User: The target is a molybdopterin-binding protein from Pseudomonadota: MKLSARNVIAGKVVAVTKGVTTAHVKIEIASGRLITSSITNEAVDDLDLKVGDDVSAIIKSSDVLIGKE

The starting nanobody is: QVQLQESGGGLVQAGESLRLSCAASGGTSSLYLMGWFRQAPGKEREFVASIQVSDGSSYAMDFVKGRFTISRDNSKNTLYLQMNSLKPEDTAVYYCAADSKSRLSDFEVEYEYWGQGTQVTVSS

Predicted structure:
């Protein structure tokens, strides 16, 4: 599968926390660095996401904002 | 403020076992994720294993899979790393780390809390 998104970051699922409709998926991408994905509970179930899974965080570059002190 | 203190490190021979402990104190009810990391001299810190607090789901990296087991005692707020069949390449400072629910939705973070580390030395 090819994607138009420019940021693809490989990692491991270390936590899956379901809320009412929305889940938070924590991904270890480097030693001690975590990325959070906020997706529907249905998406978690459709992907069968579990702790230990190899996944990619896929981020459209237009969603990356730059802040500077 | 959560505080983490590792213990159980030491000098052992190849093939022996050690059990590391990490005592957590302070606002520990907010923790959702705990893990073990290690750093050998001249190398970057590397992830070893983690455990999700709510259900005990855990993951260990392939380079230690089958030899190291992460576990947690909820009643004592203590994280463990059972290290079996130790090899000289396991020589490192081992760190306990934890992250809290106040940051559950944060996009990118480092683990919020870190211990001071415990030295493990495996001689051949």
């Amino acid at each position: 599968m090819k994607l138009s998104a420019r940021n693809v970051i490989a990692g491991k699922v270390v936590a899956v926390t379901k809320g009412v409709t929305t889940a938070h998926v924590k991904i270890e991408i480097a030693s001690g660095r975590l990325i959070t994905s906020s997706i529907t509970n249905e998406a978690v179930d459709d992907l069968d996401l579990k702790v230990g899974d190899d996944v990619s965080a896929i981020i459209k570059s237009s969603d990356v904002l730059i802040g500077k002190e | 403020q959560v505080q983490l203190q590792e213990s159980g490190g030491g000098l052992v021979q190849a093939g022996e076992s050690l059990r590391l402990s990490c005592a957590a104190s302070g606002g520990t009810s907010s923790l959702y994720l705990m893990g073990w990391f290690r750093q050998a001299p001249g190398k970057e810190r590397e992830f070893v294993a983690s455990i999700q607090v709510s259900d005990g789901s855990s993951y260990a990296m392939d380079f230690v899979k089958g030899r190291f087991t992460i576990s947690r005692d909820n009643s004592k707020n203590t994280l463990y790393l059972q290290m079996n069949s130790l090899k000289p390449e396991d020589t490192a400072v081992y760190y306990c780390a934890a992250d809290s629910k106040s940051r559950l939705s944060d996009f990118e973070v480092e683990y919020e809390y870190w211990g001071q580390g415990t030295q493990v030395t495996v001689s051949s």

How does it sit?

Model: All structures and binding effects here are computed, not measured. Numbering runs sequentially along each chain, without an antibody scheme.

CDR3 lies along a target strand, pairing backbones with G32, L34 and T36. CDR1 and CDR2 cover target K12, V14, A15 and V51, while the framework meets target E28, S31 and G32.

User: Binder D99 grazes target L34, S105 rests on target H24, and E108 forms a salt bridge with target R33. Is D99L+S105E+E108F predicted to be the better binder?

Model: Yes, predicted better, and it becomes the best design so far. L99 grazes target K26 and L34, E105 stays on H24, and F108 lies against R33. Binder Y32 and Q52 gain hydrogen bonds to target T17, though Y111 loses some contacts. Added nonpolar surface may help, but no mutation can be credited alone.

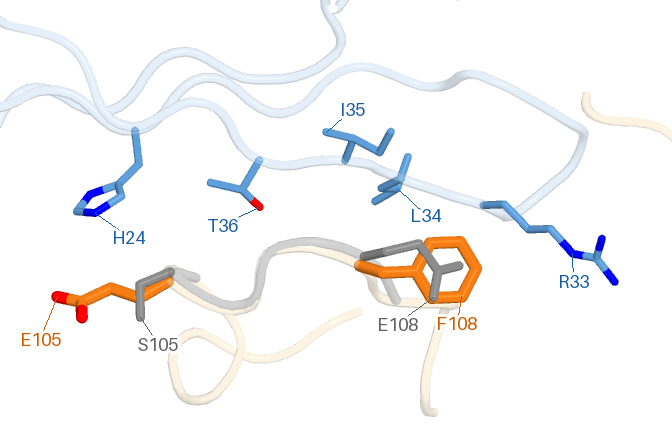
E108F and S105E near target H24 and R33, with old side chains gray, new ones orange and target residues blue. The close-ups each come from a single predicted structure, whose polar contacts are dashed; the text goes by what most predictions agree on, which may be fewer bonds.

User: Binder S50 hardly reaches target V14, and S57 sits against target V51. Does S50I+S57K impair predicted binding?

Model: Yes, modelled binding is impaired, so the candidate is dropped. I50 now meets V14, but K57 finds no stable partner. A long, charged lysine may suit V51 less than serine does.

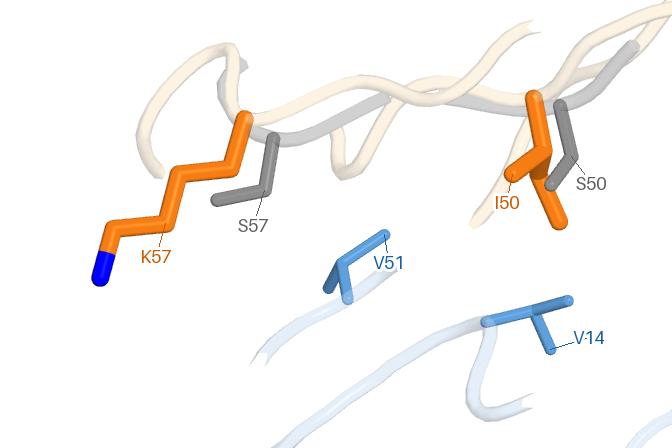
S50I and S57K near target V14 and V51.

User: Binder L33 contacts target V14, and Y59 covers target K12 and G52. Might L33Q+Y59E be expected to bind more poorly?

Model: Yes, far poorer binding is expected. The candidate has no reliable placement, so its contacts are unknown. Losing nonpolar cover may outweigh any attraction between glutamate and K12.

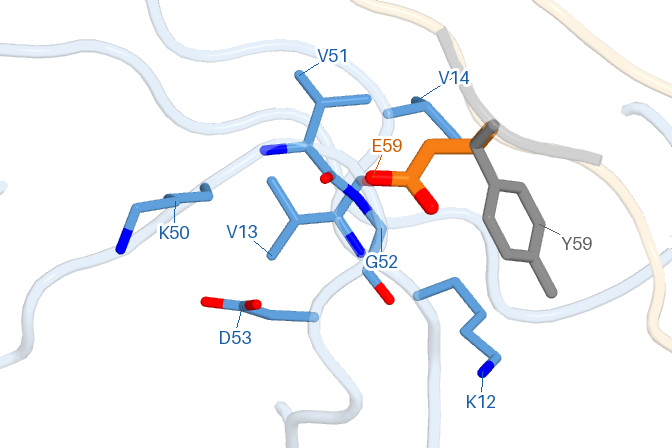
Y59E overlaid on the earlier pose, near target K12 and G52.

User: Binder F107 touches target I35, and V109 touches target K26 and L34; their backbones bond to T36 and L34 respectively. Is F107P+V109T predicted to bind better?

Model: No, predicted comparable, and it is not kept. Packing against I35 and K26 goes, but T109 still touches L34 and both backbone bonds survive. Backbone pairing may matter more here than side chains.

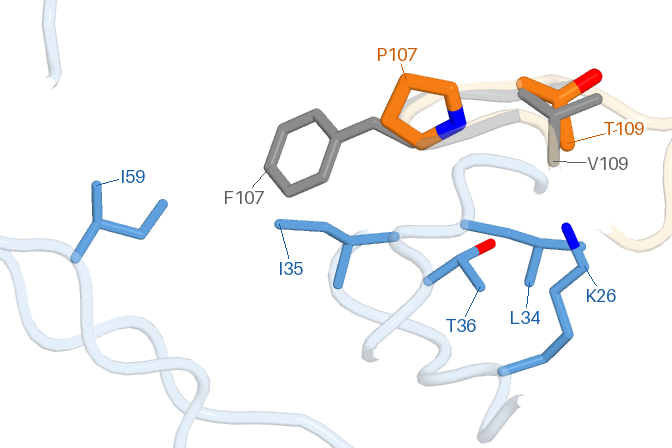
V109T and F107P near target L34, I35 and T36.

User: Binder Y32 rests on target A15 and K26 and hydrogen-bonds to T17, while Y59 covers target K12 and G52. Does Y32E+Y59T impair predicted binding?

Model: No, predicted binding improves greatly, making this the best design so far. E32 only brushes T17, while T59 keeps both contacts and adds target V51. Binder F47, M61 and L99 gain packing on target V14, K12 and K26 respectively. Removing two bulky rings may let the surfaces settle closer, and glutamate may complement K26.

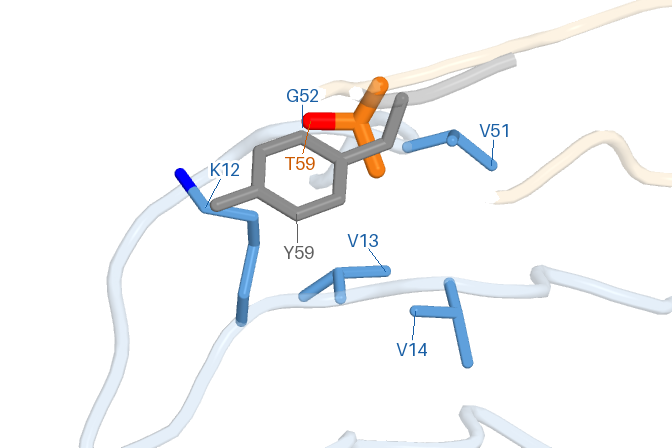
Y59T near target K12, V51 and G52.

User: Binder S57 contacts target V51, which S58 grazes. Binder Y111 lies on target G32 and L34, pairing backbones with G32. Might S57F+S58V+Y111Q be expected to bind more poorly?

Model: Yes, much poorer binding is expected, and no dependable pose emerges. Phenylalanine might crowd V51, or glutamine might cover L34 less well than a ring.

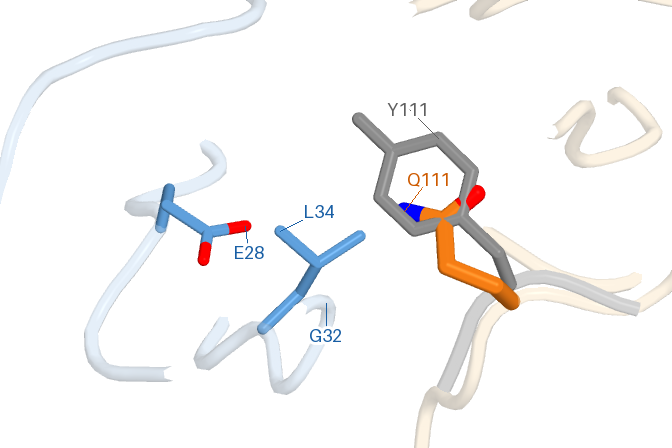
Y111Q overlaid on the earlier pose, near target G32 and L34.

User: Binder Q52 touches target A15 and hydrogen-bonds to T17 and the V16 backbone. T59 contacts target K12, V51 and G52, and Y111 target G32 and L34. Is Q52K+T59Y+Y111W predicted to bind better?

Model: No, predicted far worse. Without a trustworthy pose, contacts cannot show which mutation is responsible.

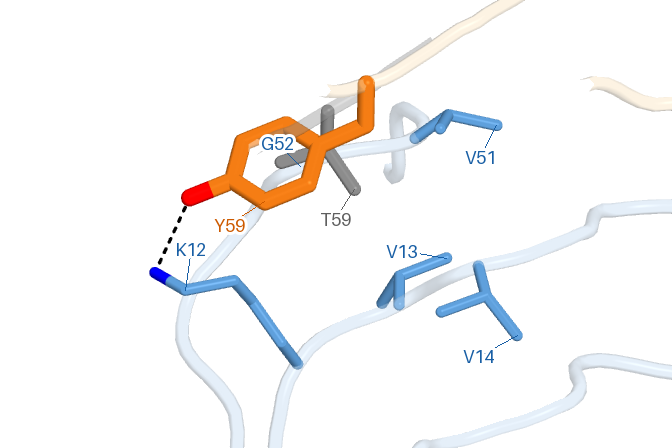
T59Y near target K12, V51 and G52.

User: Binder Q52 holds target A15, V16 and T17, and T59 meets target K12, V51 and G52. Does Q52K+T59Y alone impair predicted binding?

Model: Yes, modelled binding is severely impaired, again with no settled placement, so the loss does not require Y111W. Lysine cannot accept hydrogen bonds as glutamine does, and tyrosine may undo a closer fit.

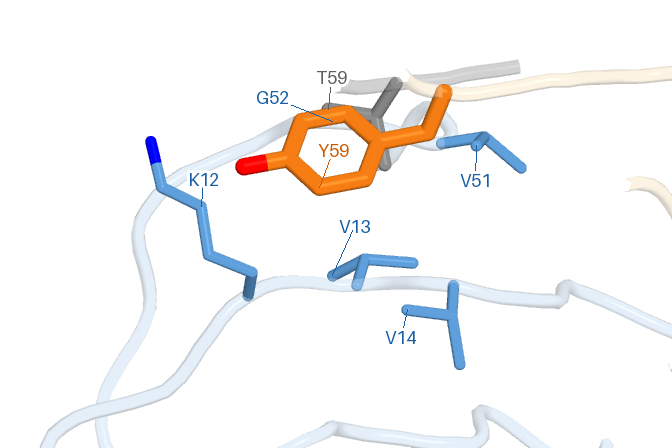
T59Y beside target K12, V14 and V51.

User: Binder S50 grazes target V14, F107 contacts target I35 and T36, and F108 lies on target R33. Might S50I+F107T+F108L be expected to bind more poorly?

Model: Yes, it should bind far more poorly, and its pose is uncertain. Both candidates carrying S50I lose ground, hinting at limited room there, though the lost CDR3 rings could also matter.

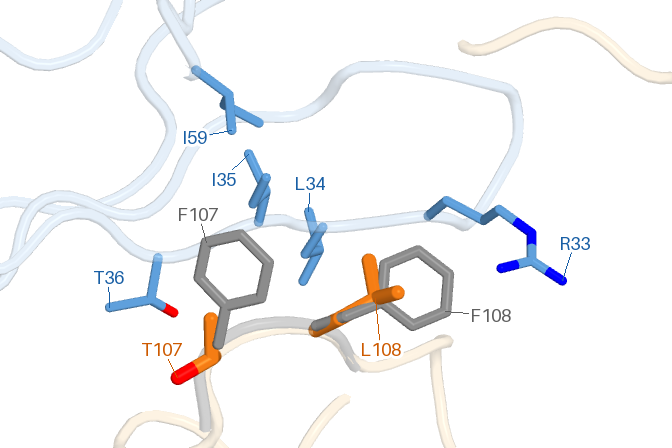
F107T and F108L near target R33, I35 and T36.

User: Binder L33 rests on target V14, and D106 makes a backbone hydrogen bond to target T36. Is L33E+D106N predicted to be the better binder?

Model: No, predicted much worse, with no reliable structure. A charge against nonpolar V14 is a plausible cause, though D106N is not cleared.

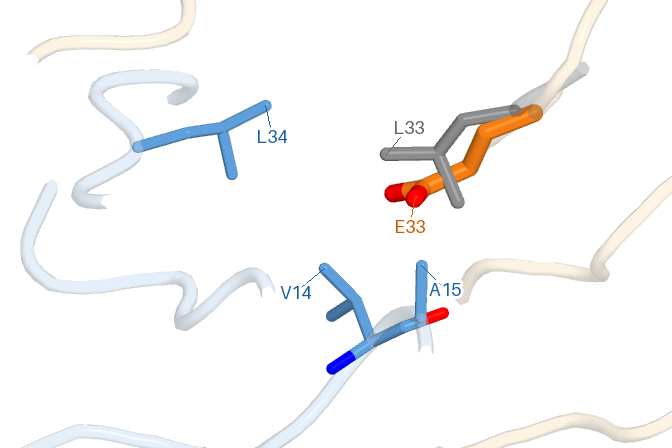
L33E overlaid on the earlier pose, near target V14, A15 and L34.

User: Binder S58 skims target V51, and T59 touches target K12, V51 and G52. Does S58R+T59I impair predicted binding?

Model: Yes, predicted binding falls sharply. R58 and I59 touch the same residues as before, so the contacts do not explain it.

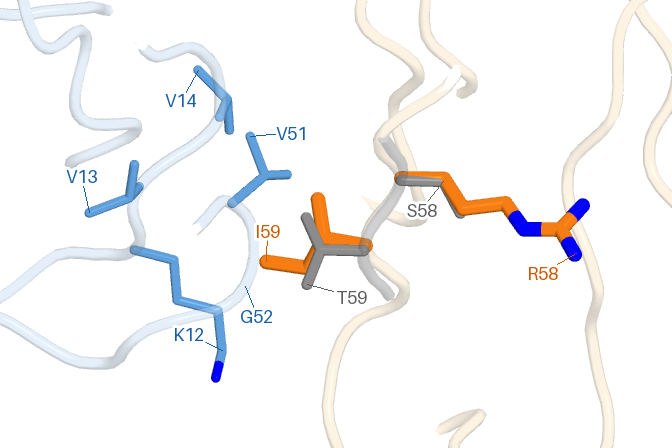
T59I and S58R near target K12, V51 and G52.

User: Binder L104 touches target T17 and makes a backbone bond to K26. F107 contacts target I35 and pairs with T36. Might L104V+F107M be expected to bind more poorly?

Model: No; it should bind better, and it becomes the best design so far. V104 has no lasting contact, M107 keeps the T36 bond, and binder F108 shifts from target R33 to I35. That nonpolar pairing may help, but with binder R103 also losing its bond to K26, the explanation is incomplete.

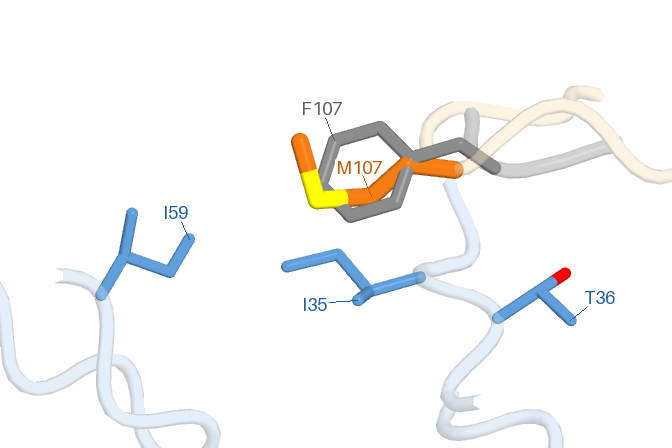
F107M near target I35 and T36.

User: Binder S57 and T59 share target V51, with T59 also on K12 and G52. Binder E105 touches target H24 and forms a salt bridge with K26. Is S57K+T59Y+E105R predicted to bind better?

Model: No, predicted far worse, without a credible pose. Arginine would replace attraction to K26 with likely repulsion, and both other mutations appear in earlier losing candidates.

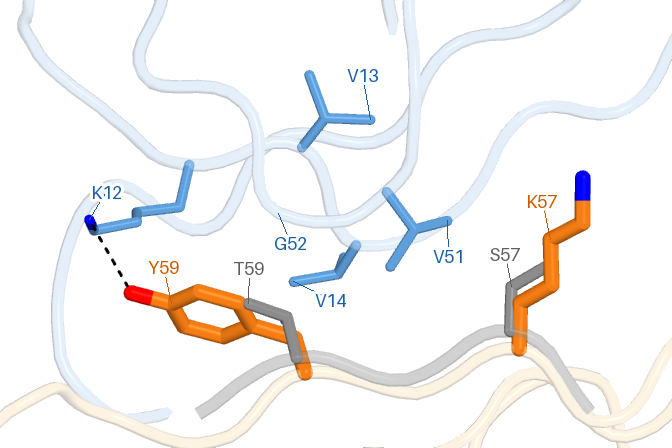
T59Y and S57K near target K12, V51 and G52.

User: Binder Q52 touches target A15 and bonds to V16 and T17; T59 contacts target K12, V51 and G52. Does Q52L+T59Y impair predicted binding?

Model: Yes, computed binding is greatly impaired. L52 keeps A15 but loses both hydrogen bonds. Y59 gains one to K12 but leaves V51, and binder M61 comes off K12. Losing the amide probably hurts, though tyrosine's bulk may contribute.

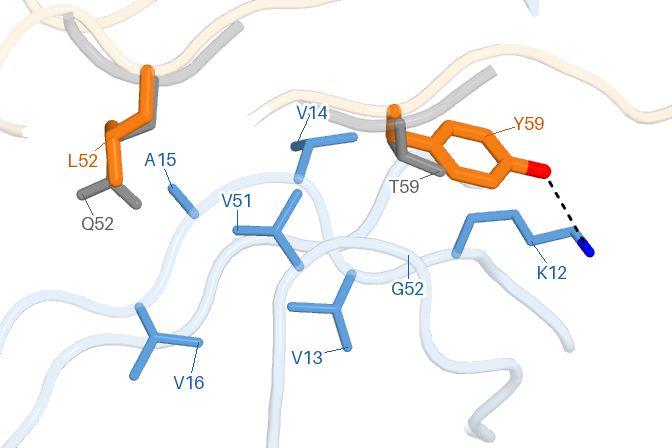
T59Y and Q52L near target K12, A15 and V16.

User: Binder Q52 bonds to target V16 and T17, S57 meets target V51, and Y111 covers target L34 and pairs with G32. Might Q52L+S57D+Y111P be expected to bind more poorly?

Model: Yes, far poorer binding is expected, with no clear placement. Each mutation could cost something: leucine lacks the amide, aspartate puts charge beside valine, and proline has no backbone NH to donate.

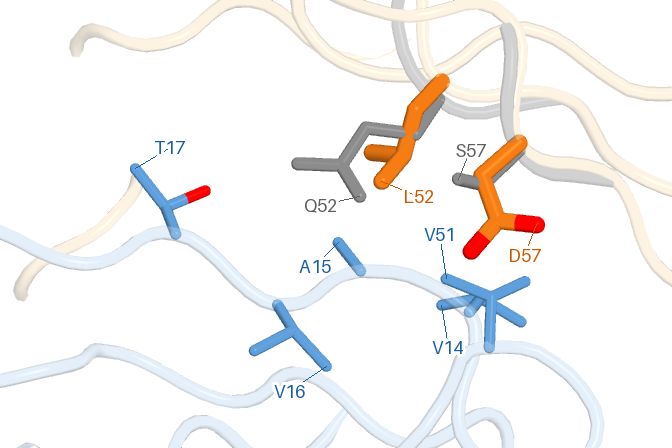
Q52L and S57D overlaid on the earlier pose, near target V16, T17 and V51.

User: Binder S50 brushes target V14, and S57 rests on target V51. Is S50D+S57T predicted to be the better binder?

Model: No, predicted much worse, and the pose is unresolved. Burying aspartate beside V14 may be costly, and branched threonine may fit poorly.

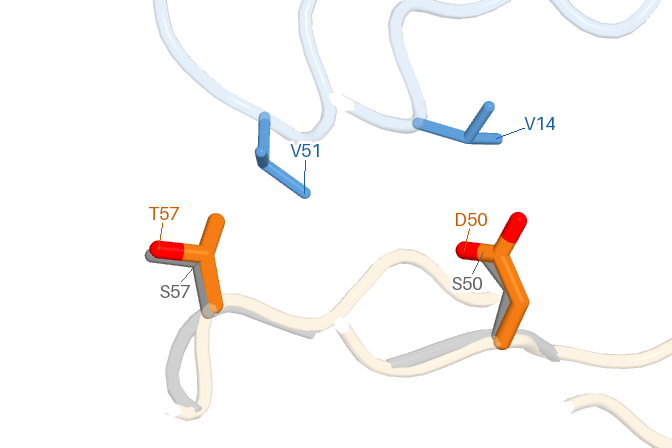
S57T and S50D overlaid on the earlier pose, near target V14 and V51.

User: Binder L33 contacts target V14, and S57 target V51. Does L33F+S57A impair predicted binding?

Model: Yes, modelled binding suffers badly. F33 spreads over target V14, A15 and K26, while A57 scarcely reaches V51. Despite gains elsewhere, binder E32 loses a salt bridge it has by now formed with K26, and Q52 comes off A15. The ring may displace its neighbours.

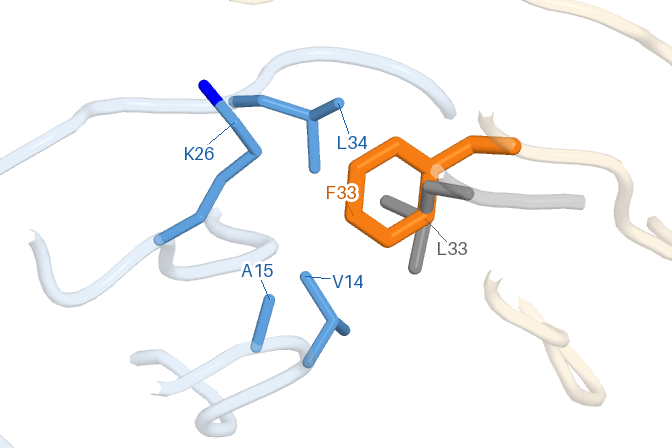
L33F near target V14, A15 and K26.

User: Binder L33 touches target V14, E105 target H24 and K26, and Y111 target G32 and L34. Might L33I+E105D+Y111P be expected to bind more poorly?

Model: Yes, much poorer binding is expected. I33 moves to target A15, D105 loses steady contact, and P111 touches G32 without the backbone bond or L34 packing. Aspartate may be too short to bridge to K26, but all three losses could contribute.

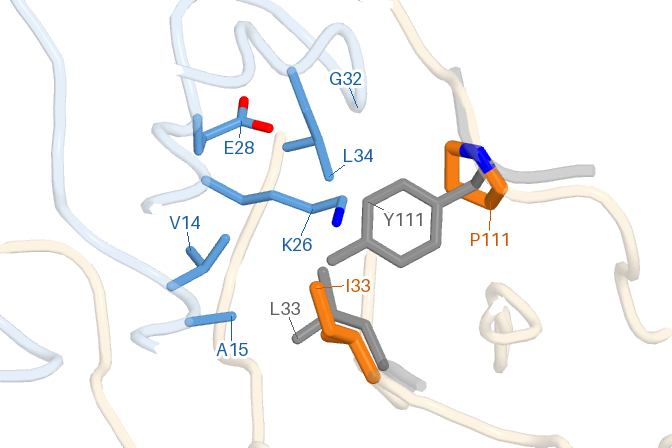
L33I and Y111P near target V14, A15, G32 and L34.

User: Which design is best overall?

Model: The one carrying Y32E+Y59T+D99L+L104V+S105E+F107M+E108F, which has a confidently modelled interface and is predicted to bind far better than the start: QVQLQESGGGLVQAGESLRLSCAASGGTSSLELMGWFRQAPGKEREFVASIQVSDGSSTAMDFVKGRFTISRDNSKNTLYLQMNSLKPEDTAVYYCAALSKSRVEDMFVEYEYWGQGTQVTVSS

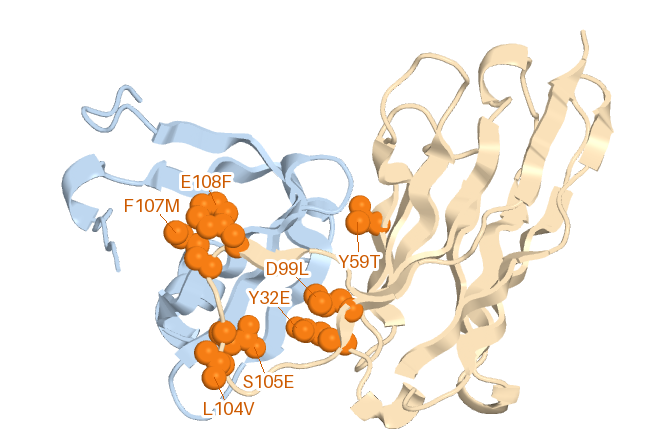
The whole final complex, with the target pale blue, the binder pale orange and side chains differing from the start as orange spheres.

User: What does this target want from a binder?

Model: The predictions favor a CDR3 whose backbone pairs with target T36, L34 and G32 through positions 107, 109 and 111. Side chains can vary somewhat at 107 and 109, while Y111 covers target L34 and F108 meets I35. Glutamates at binder 32 and 105 flank target K26, with L99 alongside, and framework F37, R45 and F47 hold the region around target S31 and E28.

They also favor leucine at binder 33 against target V14, glutamine at 52 to bond with target V16 and T17, and small hydroxyl-bearing residues at 50, 57 and 59 beside target V14 and V51.

They disfavor charge or extra bulk against those two valines, positive charge at binder 105, and replacing Q52 or Y111. Because the mutations come in groups, these preferences for single positions remain inferences.